Scientist: The target is a GyrI-like domain-containing protein from Micrococcales.

Target sequence: MFEVLVREVPEQTVLAEQRHVTVDAISGLISEVVDRQRAAIEAAGGSGAAPSVIYHGVVDEVADGPVEVCTPVDPALLERVGLAARVEPAHREAYVSIPKPLVEFPAILTAYDAVEKWIGEHGETIIGSPREVYFGDFEAAGPEEPVVDIAFPIASR

Starting minibinder: QRYADAEVRITREELREILRRSRSTPGSARYAAQLFREVVEALEENGLLEDGDVIDAKDLSPASFPGSPETRELQYDLFLSALEKAGRIRPAQ

A model of the two together, with the target as the first chain:
Amino acid sequence: MFEVLVREVPEQTVLAEQRHVTVDAISGLISEVVDRQRAAIEAAGGSGAAPSVIYHGVVDEVADGPVEVCTPVDPALLERVGLAARVEPAHREAYVSIPKPLVEFPAILTAYDAVEKWIGEHGETIIGSPREVYFGDFEAAGPEEPVVDIAFPIASR
Amino acid sequence: QRYADAEVRITREELREILRRSRSTPGSARYAAQLFREVVEALEENGLLEDGDVIDAKDLSPASFPGSPETRELQYDLFLSALEKAGRIRPAQ
Repeated sequence: MFEVLVREVPEQTVLAEQRHVTVDAISGLISEVVDRQRAAIEAAGGSGAAPSVIYHGVVDEVADGPVEVCTPVDPALLERVGLAARVEPAHREAYVSIPKPLVEFPAILTAYDAVEKWIGEHGETIIGSPREVYFGDFEAAGPEEPVVDIAFPIASR
Repeated sequence: QRYADAEVRITREELREILRRSRSTPGSARYAAQLFREVVEALEENGLLEDGDVIDAKDLSPASFPGSPETRELQYDLFLSALEKAGRIRPAQ
């Protein structure tokens, strides 16, 4: 059973790369962009923060998103980093935190289902693109230690 | 076994749409597309896929799906849930 939670997310400056890809290419793209964003921040003297994958459109065998990969960055580093950036607005979101075994197909679908079901049952309204937030240390985390949030922006009450 | 309507015949394209539409948000669609591919491949490998891309849902069971026992059960349950949402089956009594 998943525990669905709600949080306030503050405004963040993020490195952001948006691409149109179908399902066959998405895993490789995500890895490439995450690594590029992390490396650029580190080269600029910053430290890594949790990257996110934001699904702005459907990704399947025909539909190609778009999908956006974001990494929070100190605004003071932007000129040195030299990658595209934007401001992610402050928002409220419903989410679940999941451990490594649940991050993979097919189990990850059950996490999406849980958040969507919770949102419907509690009368909340989705107002933005869902995202996968990769906050955990996949190498060091134990099998029950959460490593990813599945999050849906929802309307303020 | 787990559903009341035993004679559910669907085409490959209908299955694709059923699985795609069972997911209402962009993030989950990526994984529904993967489920479709796994189901079709499993059916082909087991000789359960008919000419003209017709699938009879009564011929499927957890054993029809790839992976560990836990993964097979989960894939089968996700498949049934999608069919139920599409009105093609209803839960067994």

Colleague: The structures and effects here all come from a structure prediction model, with no binding measured.

Scientist: The binder's R30, in helix 2, touches the target's I26 and hydrogen-bonds to its S27, Y55 and V59. Is it true that R to Q at position 30 would leave binding unaffected?

Colleague: Yes, predicted binding is essentially unaffected, so the starting design stays. Glutamine keeps the hydrogen bond to Y55 and the backbone pairing with V59, which may matter more than arginine's charge.

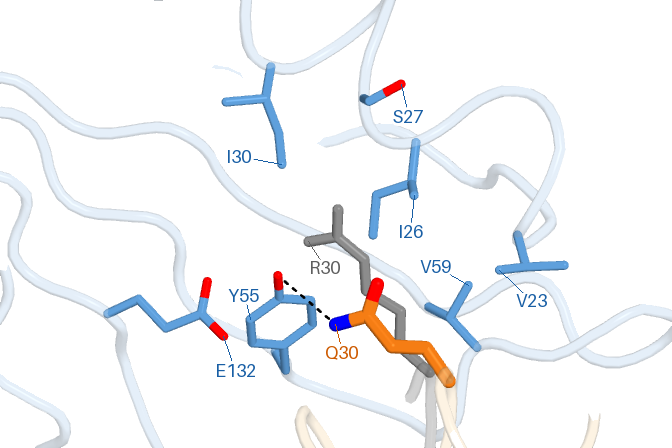
R to Q at binder position 30, with the old side chain gray, the new one orange and target residues, including Y55 and V59, blue. Dashes in these pictures mark polar contacts in a single prediction; the discussion ignores those that don't recur across predictions.

Scientist: The binder's Y31 lies against the target's F105, I108, L109 and Y112 and hydrogen-bonds to E132. How does predicted affinity change with Y to L at position 31?

Colleague: It falls, and the mutation is dropped. Leucine reaches the same hydrophobic residues but loses the bond to E132, and probably fills the space less well than a ring.

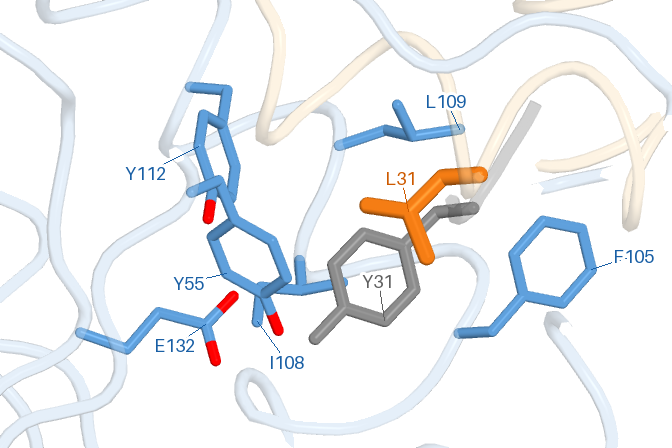
Y to L at position 31, with target F105, I108, L109, Y112 and E132.

Scientist: The binder's loop residue R23 touches the target's L109 and forms a salt bridge with D113, while its R90 makes no lasting contact. Does R to Y at position 23, with R to E at position 90, strengthen binding?

Colleague: Yes, predicted binding strengthens, making this the best design so far. Y23 rests on L109 and D113, the binder's K85 takes over the salt bridge, and E90 makes no steady contact. A ring may cover L109 better, but the mutations' effects can't be separated.

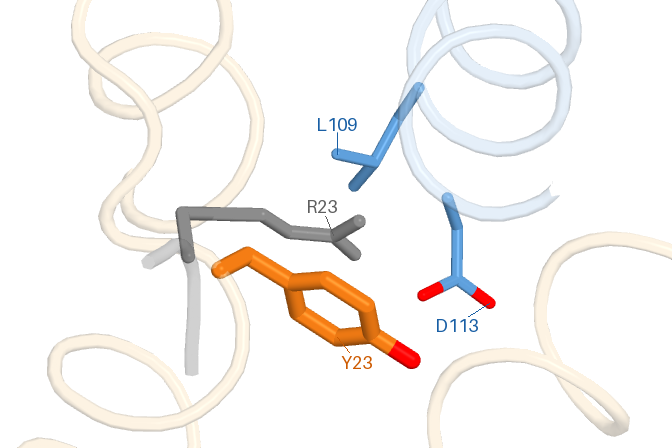
R to Y at position 23, with target L109 and D113.

Scientist: The binder's S28 touches the target's Y112, and its S81, in helix 3, grazes D113. Would S to D at position 28, with S to L at position 81, leave binding unaffected?

Colleague: No, predicted binding drops, and neither is kept. D28 touches L109 and Y112 but sits near the target's E116, while L81 still only grazes D113. Repulsion between D28 and E116 is plausible, though the leucine could contribute.

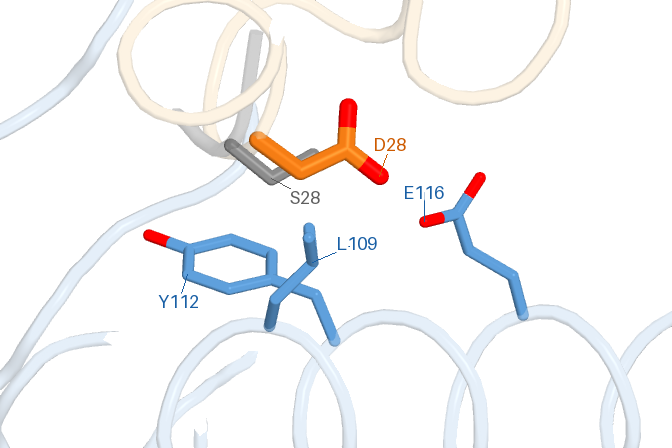
S to D at position 28, with target L109, Y112 and E116.

Scientist: The binder's G27 lightly brushes the target's Y55, Y112, P130 and E132, and its Y31 now touches F105, I108 and L109. What happens to predicted affinity with G to V at position 27 and Y to L at position 31?

Colleague: It falls sharply, and both are discarded. The model can't place this binder with confidence, so there are no reliable contacts to read. Leucine was already unfavorable alone, and valine may add crowding where glycine fitted.

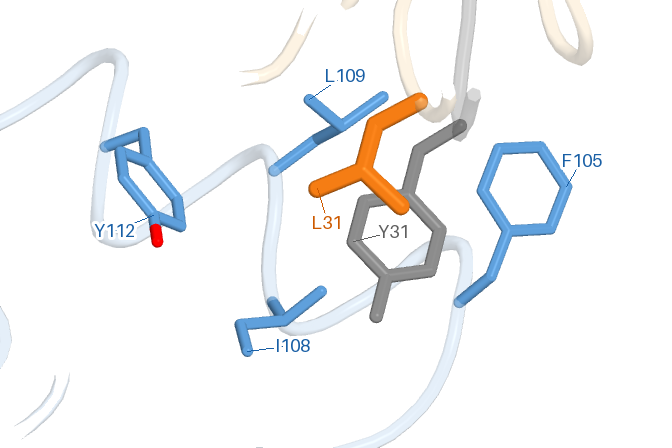
Y to L at position 31, with target F105, I108, L109 and Y112.

Scientist: The binder's loop residue T25 touches the target's F152 and hydrogen-bonds to E116. Does T to S at position 25 strengthen binding?

Colleague: Yes, in the prediction, and this becomes the best design so far. Serine keeps the contact with F152 but loses E116, so the contacts don't explain the gain.

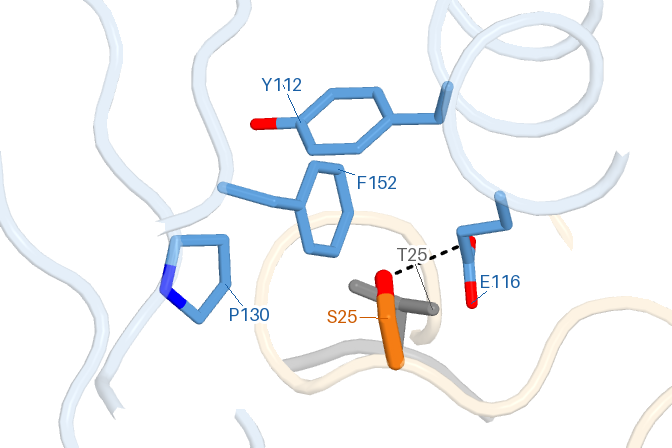
T to S at position 25, with target E116 and F152.

Scientist: The binder's P26 starts helix 2, against the target's Y55, G57 and P130. Is binding unaffected by P to D at position 26?

Colleague: Essentially, by the model's estimate, so proline stays. Aspartate keeps Y55, trades P130 for V58 and hydrogen-bonds to the backbone of G57. These changes may offset each other, and both residues suit the start of a helix.

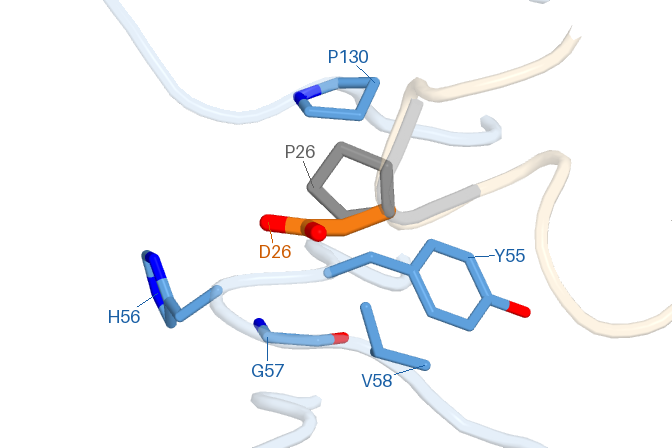
P to D at position 26, with target Y55, G57, V58 and P130.

Scientist: Describe the change in predicted affinity when the binder's ring against the target's F105, I108 and L109 is replaced, by Y to R at position 31.

Colleague: It falls steeply, so tyrosine stays. Arginine keeps those neighbors, hydrogen-bonds to the target's Y55 and forms a salt bridge with E132. Those bonds probably can't repay the cost of putting a charge in a hydrophobic patch.

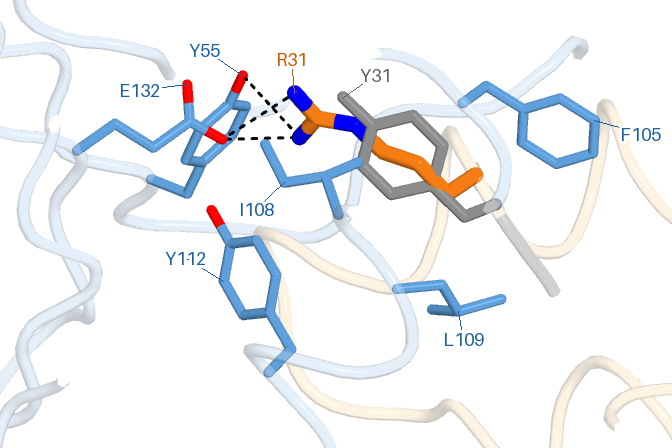
Y to R at position 31, with target Y55, F105, I108, L109 and E132.

Scientist: The binder's S25 touches the target's F152, and its Y31 sits in that same hydrophobic patch. Does S to V at position 25, with Y to F at position 31, strengthen binding?

Colleague: No, predicted binding stays about the same, and neither is adopted. V25 touches E116 and F152, while F31 keeps tyrosine's partners. The ring seems to matter more than its hydroxyl, though the two mutations could mask each other.

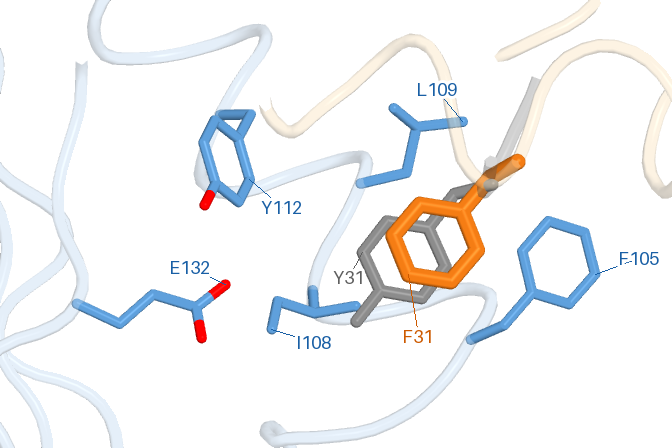
Y to F at position 31, with target F105, I108 and L109.

Scientist: The binder's L35 leans on the target's F105. Would L to I at position 35 leave binding unaffected?

Colleague: No, predicted binding drops a long way, so leucine stays. Isoleucine still touches F105, and the contacts alone don't account for the loss. Branching next to the backbone may fit poorly here or unsettle helix 2.

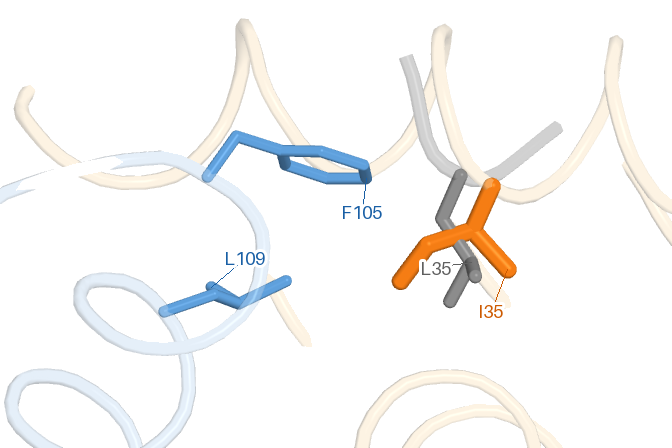
L to I at position 35, with target F105 and L109.

Scientist: The binder's E38, a turn further along, also touches the target's F105. How does predicted affinity respond to E to T at position 38?

Colleague: It rises, and this is now the best design so far. Threonine hardly reaches F105, so the benefit may come from removing a negative charge beside that nonpolar ring.

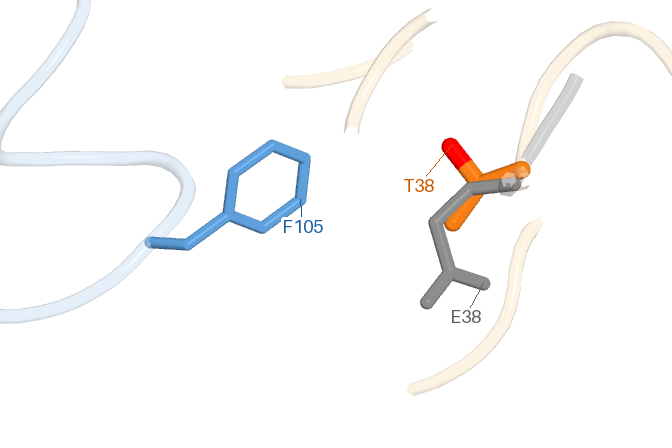
E to T at position 38, with target F105.

Scientist: The binder's E13, in helix 1, has no steady contact with the target. Does E to A at position 13 strengthen binding?

Colleague: No, computed binding is about the same, and the mutation isn't kept. Alanine makes no steady contact either, which probably explains it.

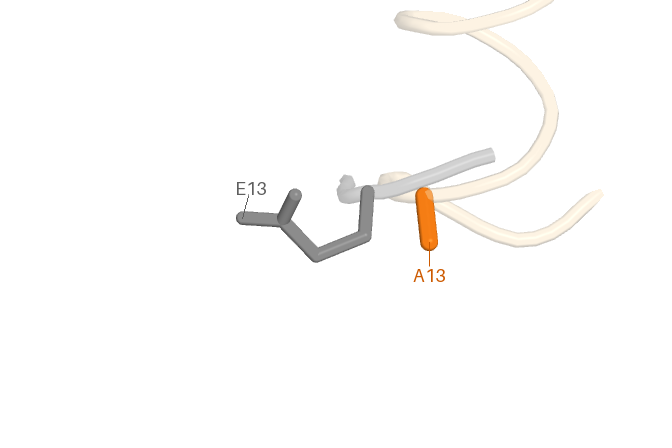
E to A at position 13, with no target residue close enough to draw.

Scientist: The binder's S28 rests against the target's Y112. Is it true that S to A at position 28 would leave binding unaffected?

Colleague: Yes, predicted binding is much the same, so serine stays. Alanine also touches Y112, suggesting that a small neutral side chain is enough.

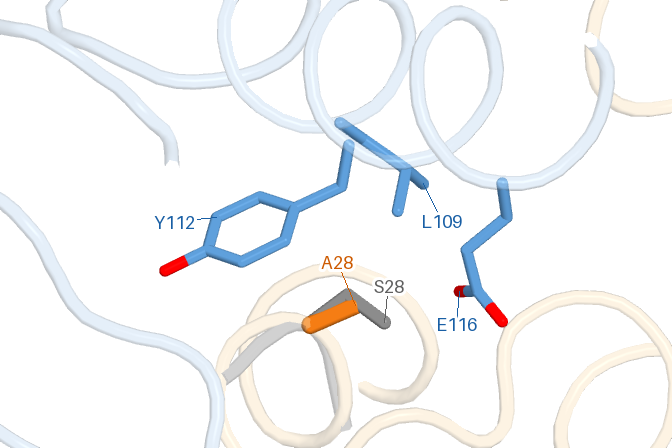
S to A at position 28, with target L109, Y112 and E116.

Scientist: The binder's F36, in helix 2, makes no lasting target contact. What does F to Y at position 36 do to predicted affinity?

Colleague: It holds steady, and phenylalanine is retained. Tyrosine doesn't engage the target either, so its hydroxyl likely has little to offer.

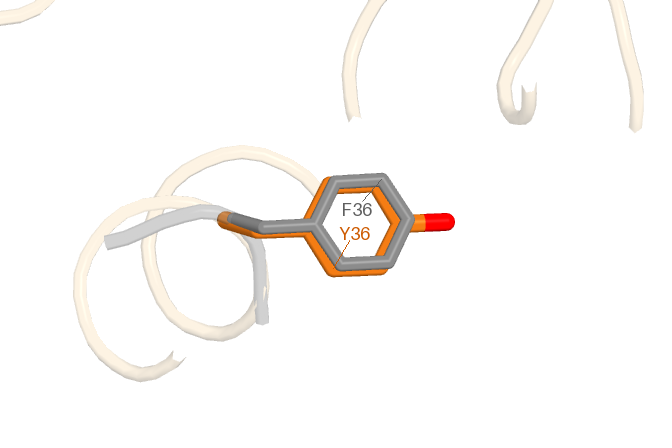
F to Y at position 36, with no target residue near enough to show.

Scientist: The binder's S25 touches the target's F152, and its R37 forms a salt bridge with E61. Does S to K at position 25, with R to I at position 37, strengthen binding?

Colleague: No, predicted binding gets much weaker, and both are dropped. K25 touches E116 instead of F152, I37 loses the target, and the binder's R30 loses a salt bridge with E132. The lost charge pairs or lysine's bulk could each be responsible.

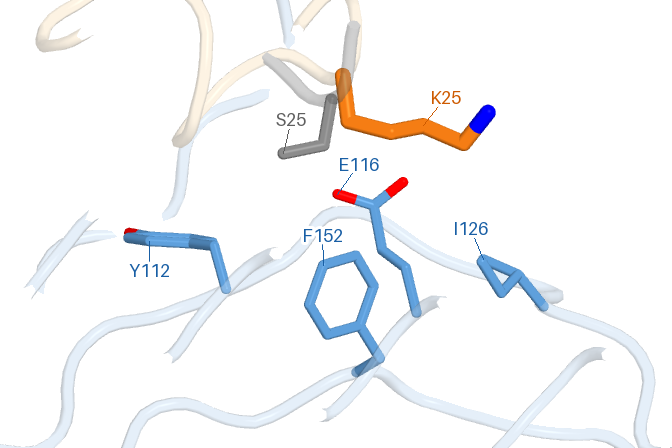
S to K at position 25, with target E116 and F152.

Scientist: Which design comes out best overall?

Colleague: The one carrying Y23, S25, T38 and E90. Its interface is modelled with confidence, and it is predicted to bind far better than the starting design.

Final sequence: QRYADAEVRITREELREILRRSYSSPGSARYAAQLFRTVVEALEENGLLEDGDVIDAKDLSPASFPGSPETRELQYDLFLSALEKAGRIEPAQ

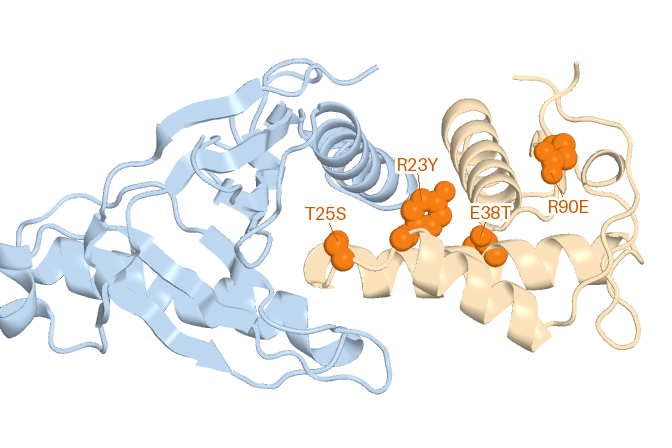
The final complex, with the target pale blue, the binder pale orange and side chains that differ from the start as orange spheres.

Scientist: What does this target want from a binder?

Colleague: The predictions favor nonpolar cover for the target's F105, I108 and L109, with an aromatic ring at binder position 31 and leucine at 35. The binder's Y23 and helix 3 residues L74 and L78 extend that cover over the target's helix. Nearby, the favored binder residues are small and neutral: serine at 25, serine or alanine at 28, threonine at 38 and probably glycine at 27.

Around the edge, binder position 30 takes arginine or glutamine to hydrogen-bond with the target's Y55, while the binder's R37 and K85 pair with the target's E61 and D113. The predictions argue against leucine or arginine at 31 and isoleucine at 35. Less certainly, since these came in pairs, they also argue against valine at 27, an acid at 28, lysine at 25 and losing R37.